A proline in a loop of the target, a cystatin-B-like protein from the sucker family of fishes (Catostomidae), is the landmark of this binding site. The partner is a helical minibinder of 82 residues. All structures and binding effects described here are inferred by computation, not observed in experiments.

Target sequence, possibly one domain of the protein: MDQQQNGGWSVVESATPEVQNICNKVKTQVEAFIPEVAFDHFTAVSFAHQTGKRMNFVIKVDVETSVSVHVMVSAALPGYPEDLKVLRIQYPKSSSDPLQPF

Starting binder: NERERRRRERPLTEEQRERFREILREYFREQEADDEEFIRDYIEEVAENITIEQFEEFYRFYGQFGGVYEPFAALLEDINNQ

The proline is Pro78, flanked by Leu77, Gly79 and Tyr80. The site continues across strands bearing Phe47, His49, Thr51, Met55 and Phe57, with Lys53 in a connecting loop and Glu18 on a helix. Each trial alters the baseline, meaning the best design so far. Substituted residues always belong to the binder.

## Trial 1: Glu45 and Phe61

The binder receives arginine in place of Glu45 and tryptophan in place of Phe61. On helix 3, Glu45 hydrogen-bonds to the target's Tyr80; on helix 4, Phe61 rests against the target's Glu18, Met55, Phe57 and Pro78.

I'd call this pair a heavy loser for predicted binding, with no reliable placement on the target. Either the charge reversal or the larger ring could be responsible.

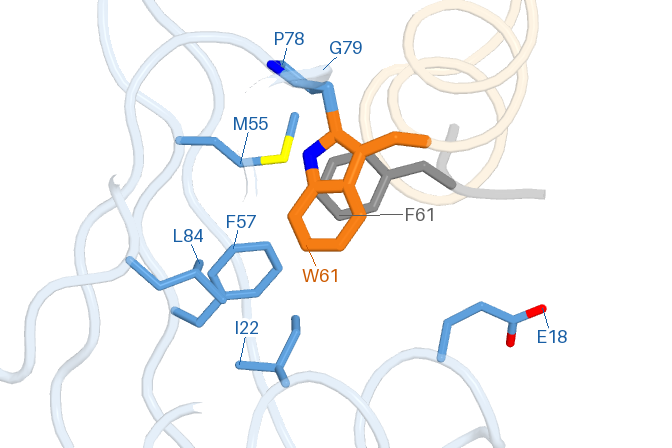
Tryptophan in place of Phe61 near the target's Glu18, Met55, Phe57 and Pro78, with the old side chain gray, the new one orange and target residues blue. Only one of the repeated predictions is pictured each time, with dashes for its possible hydrogen bonds; the text goes by what most predictions agree on, which may be fewer bonds.

## Trial 2: Phe38

Next comes tryptophan in place of Phe38, a helix 3 residue lying against the target's Lys53 and Leu77.

The complex is predicted to be far looser than the baseline's, and its arrangement is uncertain. The space beside leucine and the hydrocarbon stem of lysine may suit phenylalanine's shape more closely.

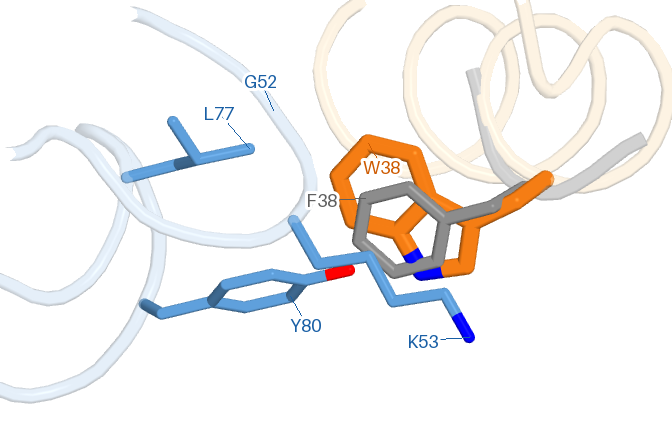
Tryptophan in place of Phe38, overlaid on the earlier pose near the target's Lys53 and Leu77.

## Trial 3: Phe28 and Tyr62

This trial puts isoleucine in place of Phe28 and histidine in place of Tyr62. Phe28, on helix 2, touches the target's Thr51, while Tyr62, on helix 4, covers the target's Met55 and Pro78.

The computed effect is strongly unfavorable, leaving no trustworthy model of the complex. Isoleucine has less reach and histidine is polar for so oily a patch, but their effects cannot be separated.

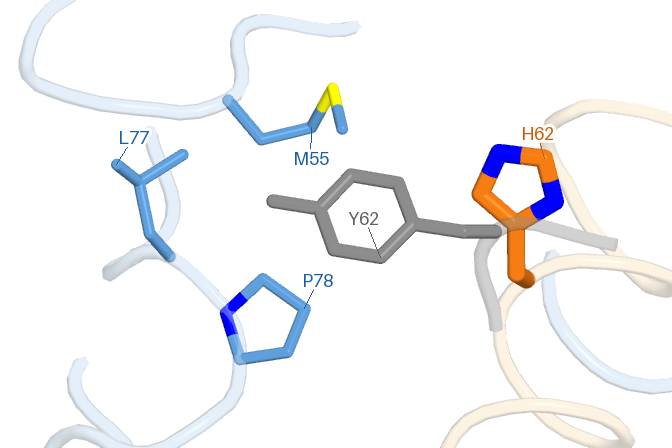
Histidine in place of Tyr62, overlaid on the earlier pose near the target's Met55 and Pro78.

## Trial 4: Phe58 and Phe65

Here we try glutamine in place of Phe58 and tryptophan in place of Phe65. From helix 4, Phe58 meets the target's Pro78 and Gly79; from the following loop, Phe65 nestles among the target's Phe47, His49, Met55 and Phe57.

Once both are made, the predicted interaction is severely undermined and the binder finds no definite position. Lost nonpolar cover over the proline, crowding at the strands, or both could explain it.

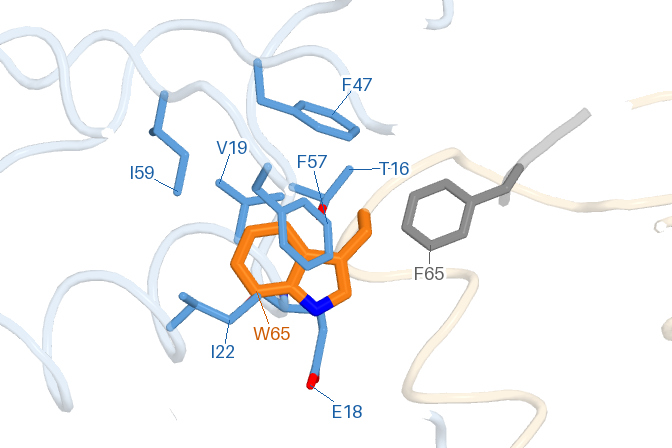
Tryptophan in place of Phe65, overlaid on the earlier pose near the target's Val19, Phe47 and Phe57.

## Trial 5: Gln31 and Gln64

The substitutions are glutamate in place of Gln31 and serine in place of Gln64. Gln31, on helix 2, only grazes the target's Gly8, His49 and Thr51, and Gln64, on helix 4, brushes the target's Glu13 and Thr16.

The predicted outcome is an improvement, and both join the baseline. Glu31 lies against His49 and Thr51 and hydrogen-bonds to both, while the binder's Tyr27 gives up its bond to His49. Ser64 touches Glu18 and bonds to Thr16 through its own backbone. A carboxylate is a good acceptor for histidine and threonine, although either substitution may supply the gain.

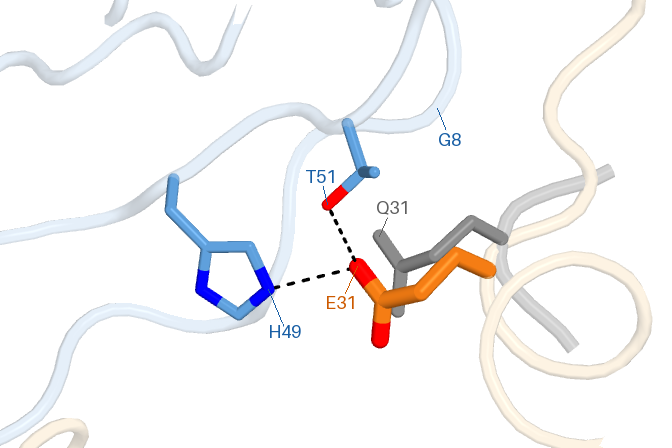
Glutamate in place of Gln31 beside the target's Gly8, His49 and Thr51.

## Trial 6: Val46

Now we put alanine in place of Val46, on helix 3, which makes only glancing contact with the target's Pro78 and Gly79.

I'd call this a major loser in the predictions, which settle on no dependable complex. Such light contact does not explain the loss; perhaps valine supports the binder's own packing.

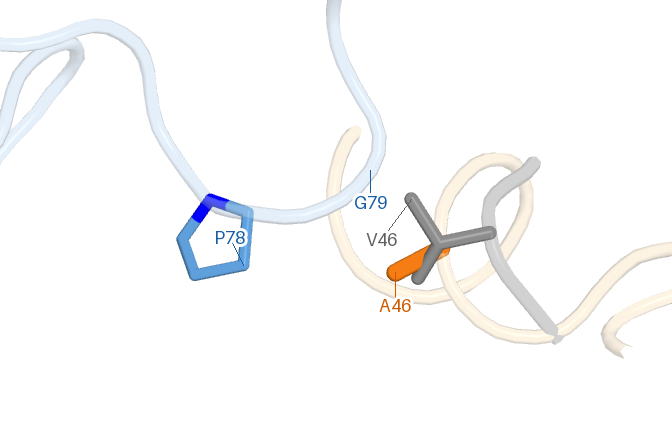
Alanine in place of Val46, overlaid on the earlier pose near the target's Pro78 and Gly79.

## Trial 7: Tyr62

This variant has glutamate in place of Tyr62, whose ring currently leans on the target's Pro78.

The modelled complex is likely much looser than the baseline's, with the binder's position unresolved. Burying a charge against proline probably costs favorable contact with water and returns little.

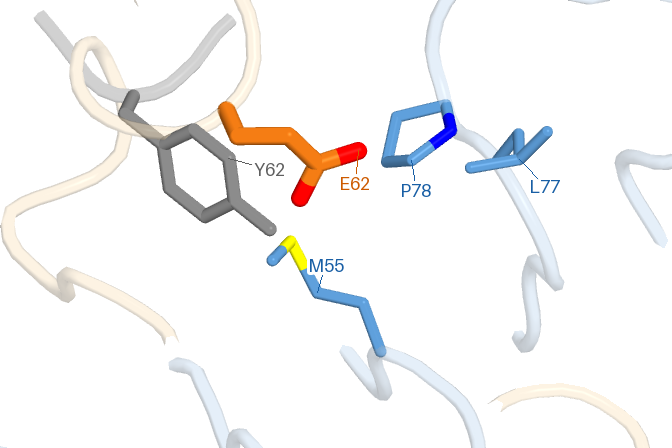
Glutamate in place of Tyr62 near the target's Met55, Leu77 and Pro78.

## Trial 8: Tyr27 and Glu32

We introduce phenylalanine in place of Tyr27 and glycine in place of Glu32. Tyr27, on helix 2, touches and hydrogen-bonds to the target's Thr51. Glu32, in the next loop, has no lasting target contact.

The computed effect is favorable, and both are carried forward. Phe27 still touches Thr51, without the hydrogen bond, and Gly32 makes no persistent contact. Elsewhere the binder's Phe28 reaches the target's Leu77, while its Asp35 stops packing against Lys53. The hydroxyl may be dispensable with Glu31 bonding to Thr51, or glycine may relax the loop; the contacts do not decide.

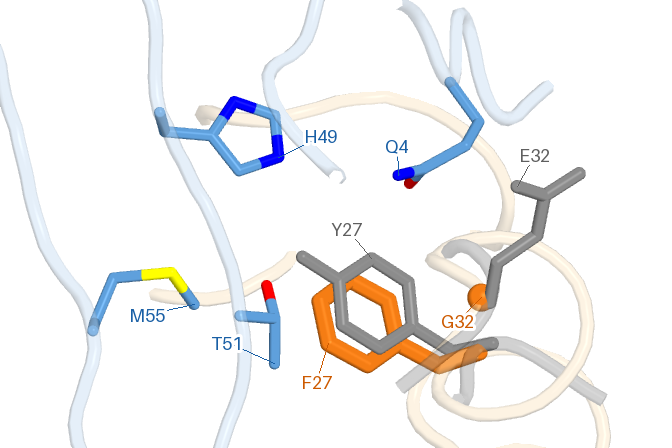
Phenylalanine in place of Tyr27 and glycine in place of Glu32, with the target's Gln4, His49, Thr51 and Met55.

## Trial 9: Glu45

Arginine in place of Glu45 returns, this time alone. In the current baseline, the glutamate scarcely reaches the target's Tyr80.

Once it is made, the predicted interaction stays about the same, so the baseline keeps glutamate. Arg45 lies against Tyr80 and hydrogen-bonds to the backbone of the target's Gly79. The binder's Phe65 gains contact with Met55 and its Phe58 loses Gly79, so the changes may cancel. This shifts suspicion in trial 1 toward Trp61, although the baseline differed.

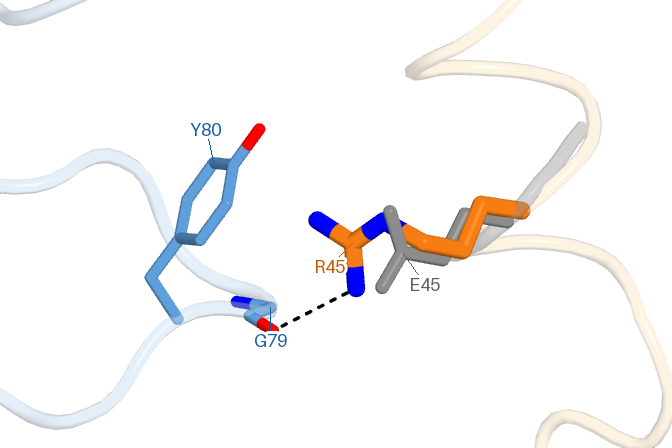
Arginine in place of Glu45 beside the target's Gly79 and Tyr80.

## Trial 10: Phe27 and Glu31

The binder takes leucine in place of Phe27 and phenylalanine in place of Glu31. Both old residues touch the target's Thr51, and Glu31 hydrogen-bonds to it and to His49.

The outcome for predicted binding is a steep decline, without a credible docked structure. Phenylalanine cannot reproduce glutamate's hydrogen bonds, and leucine may cover Thr51 less well; either could matter.

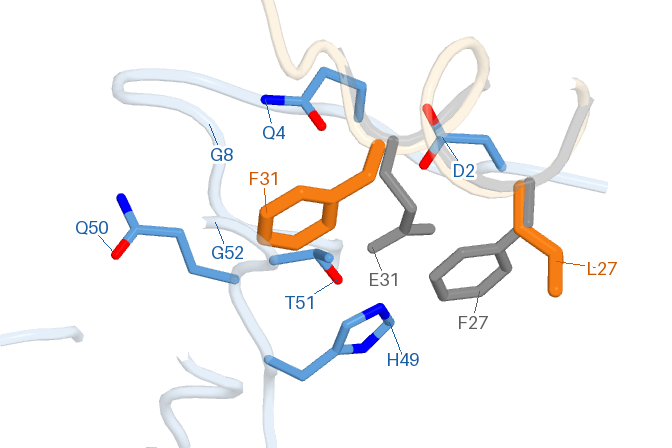
Leucine in place of Phe27 and phenylalanine in place of Glu31, overlaid on the earlier pose near the target's His49 and Thr51.

## Trial 11: Phe27 and Phe61

Next are methionine in place of Phe27, which contacts the target's Thr51, and isoleucine in place of Phe61, which contacts the target's Met55 and Pro78.

I'd call the pair a big loser for expected binding, and the binding geometry becomes doubtful. Both replacements are hydrophobic, which suggests that a flat ring matters at one position at least.

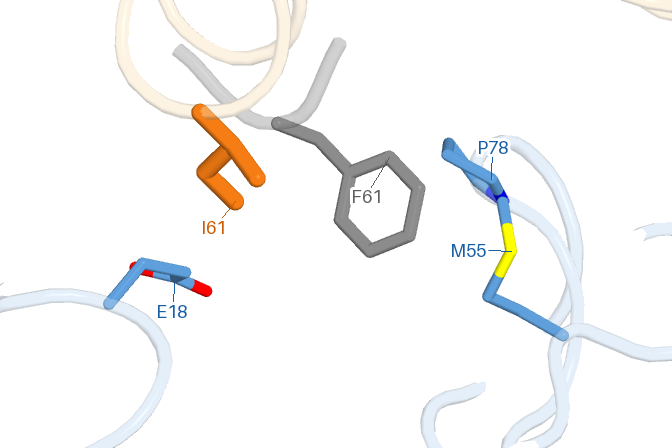
Isoleucine in place of Phe61, overlaid on the earlier pose near the target's Glu18, Met55 and Pro78.

## Trial 12: Phe38

We try proline in place of Phe38, still set against the target's Lys53 and Leu77.

The complex is predicted to be far looser than the baseline's, and no convincing pose emerges. Proline removes the aromatic surface and lacks the backbone hydrogen a helix normally uses, so it may also distort helix 3.

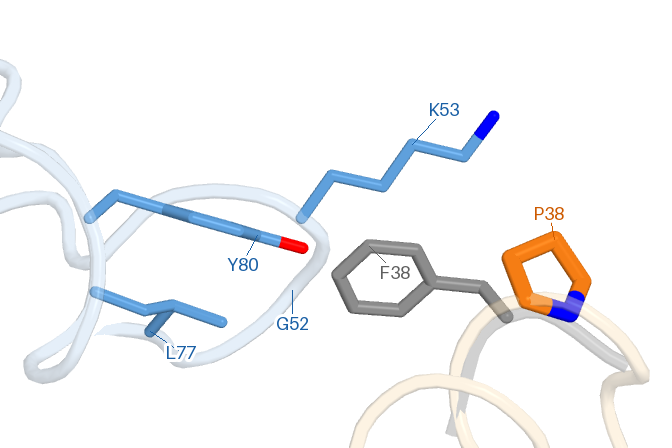
Proline in place of Phe38, overlaid on the earlier pose near the target's Lys53 and Leu77.

## Trial 13: Tyr62

This trial puts leucine in place of Tyr62, the helix 4 neighbor of the target's Pro78.

The effect on predicted binding is favorable, and leucine enters the baseline. Leu62 touches both Met55 and Pro78, and the binder's Phe65 also gains contact with Met55. A compact, nonpolar side chain seems to fit here better than a long phenol, consistent with the poor showing of the histidine and glutamate variants.

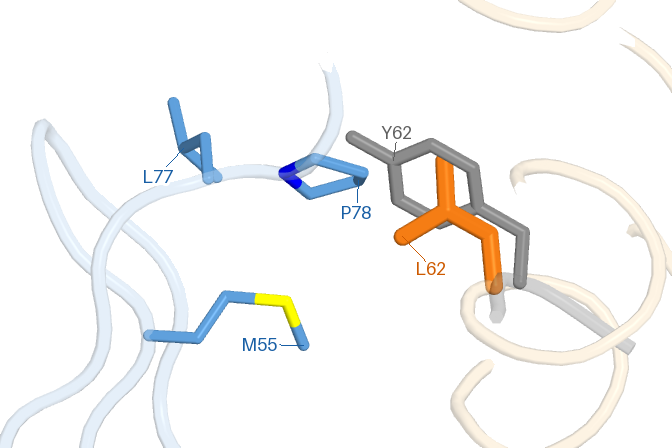
Leucine in place of Tyr62 beside the target's Met55, Leu77 and Pro78.

## Trial 14: Glu9

On helix 1 we put leucine in place of Glu9, which has no regular contact with the target.

With this substitution, the modelled interaction is essentially preserved, and the baseline is unchanged. Leucine also stays clear of the target, so its hydrophobic surface presumably has nothing to contribute.

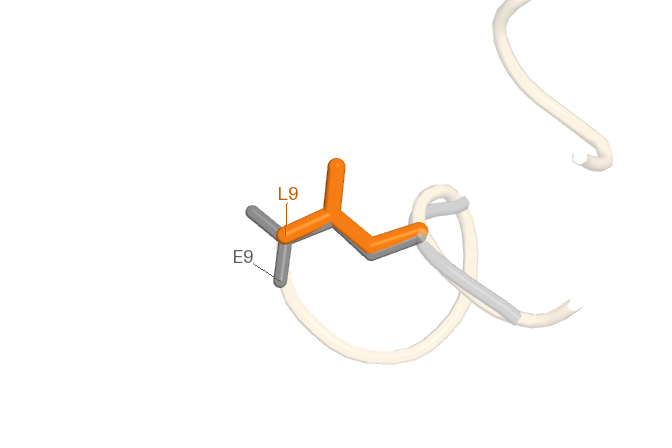
Leucine in place of Glu9, with no target residue close enough to draw.

## Trial 15: Leu62 and Phe65

The changes are methionine in place of Leu62 and tryptophan in place of Phe65. Leu62 covers the target's Met55 and Pro78, while Phe65 spans its Glu18, Val19, Phe47, His49, Met55 and Phe57.

The computed outcome is a decline, and neither is kept. Met62 holds no stable contact, and Trp65 retains the strand residues but loses Glu18 and Val19. The binder's Ser64 regains a backbone hydrogen bond to the target's Thr16, apparently too little to offset poorer packing at one or both positions.

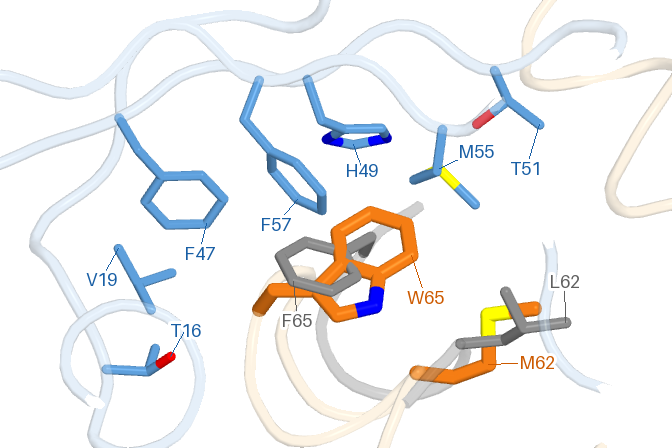
Methionine in place of Leu62 and tryptophan in place of Phe65, with the old binder overlaid on the new pose near the target's Val19, Phe47, Met55 and Phe57.

## Trial 16: Tyr42

Here we use leucine in place of Tyr42. This helix 3 tyrosine lies against the target's Leu77 and Tyr80 and hydrogen-bonds to the backbone of Pro78.

I'd call this a severe loser for predicted binding, with no well-defined complex. Leucine has neither the ring nor the hydroxyl, so it probably sacrifices packing and the hydrogen bond together.

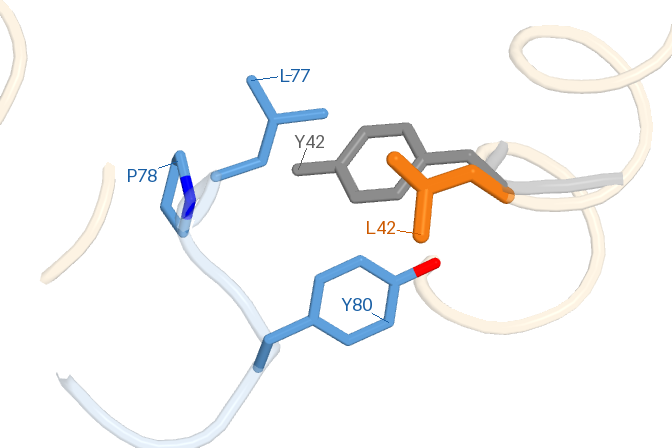
Leucine in place of Tyr42, overlaid on the earlier pose near the target's Leu77, Pro78 and Tyr80.

## Trial 17: Phe38 and Phe61

We combine glutamine in place of Phe38 with tryptophan in place of Phe61. Phe38 contacts the target's Lys53 and Leu77, and Phe61 its Glu18, Met55 and Pro78.

The predicted complex is much looser than the baseline's and cannot be placed with assurance. Glutamine may be too polar beside Leu77, and tryptophan too bulky beside Pro78, though neither is isolated here.

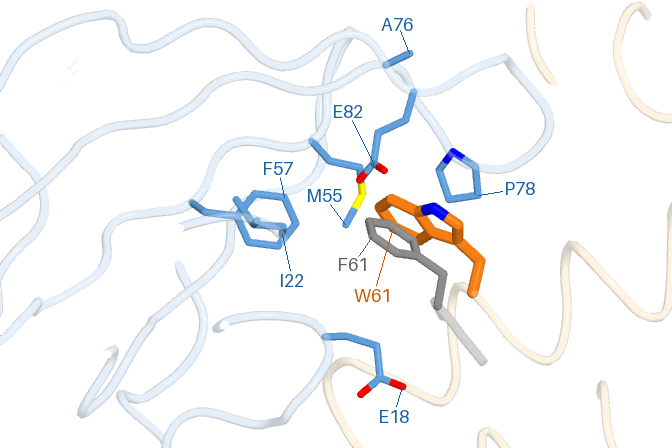
Tryptophan in place of Phe61 near the target's Glu18, Met55, Phe57 and Pro78.

## The resulting design

The best design is the one from trial 13: NERERRRRERPLTEEQRERFREILREFFREEGADDEEFIRDYIEEVAENITIEQFEEFYRFLGSFGGVYEPFAALLEDINNQ

It differs from the start by Phe27, Glu31, Gly32, Leu62 and Ser64. Its interface is modelled with confidence, and its predicted binding is far better than the starting binder's.

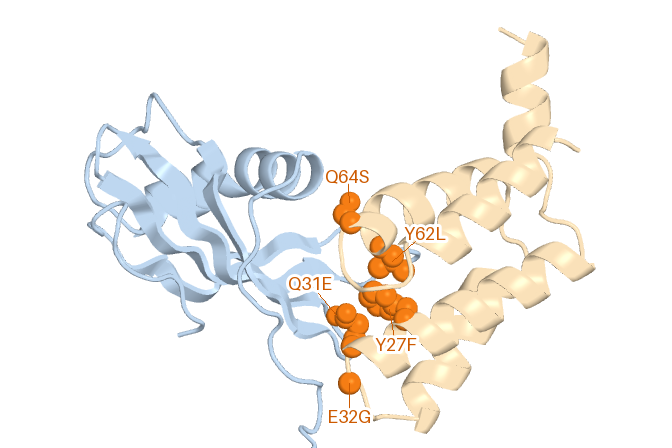
The whole final complex, with the target pale blue, the binder pale orange and the side chains that differ from the start as orange spheres.

The predictions favor a largely nonpolar grip around the target's Pro78. On the binder, this means Phe58, Phe61 and a compact Leu62 around the proline, Phe38 against Lys53 and Leu77, and Tyr42 offering both a ring and a hydrogen bond to the loop backbone. Phe65 extends the grip across the strands to the target's helix.

At the target's His49 and Thr51, the favored arrangement is an acceptor, the binder's Glu31, with Phe27 and Phe28 against the threonine. The final model also pairs the binder's Asp35 with the target's Lys53 in a salt bridge, and joins Gly32 to the target's Gly7 by a backbone hydrogen bond. Binder positions 9 and 45 tolerate the substitutions tried.

The predictions argue against charge at binder position 62, tryptophan or proline at 38, leucine at 42 and alanine at 46. Tryptophan at 61 or 65 and nonaromatic residues at 27, 28, 58 or 61 also appear only in designs expected to bind worse, though always alongside another substitution.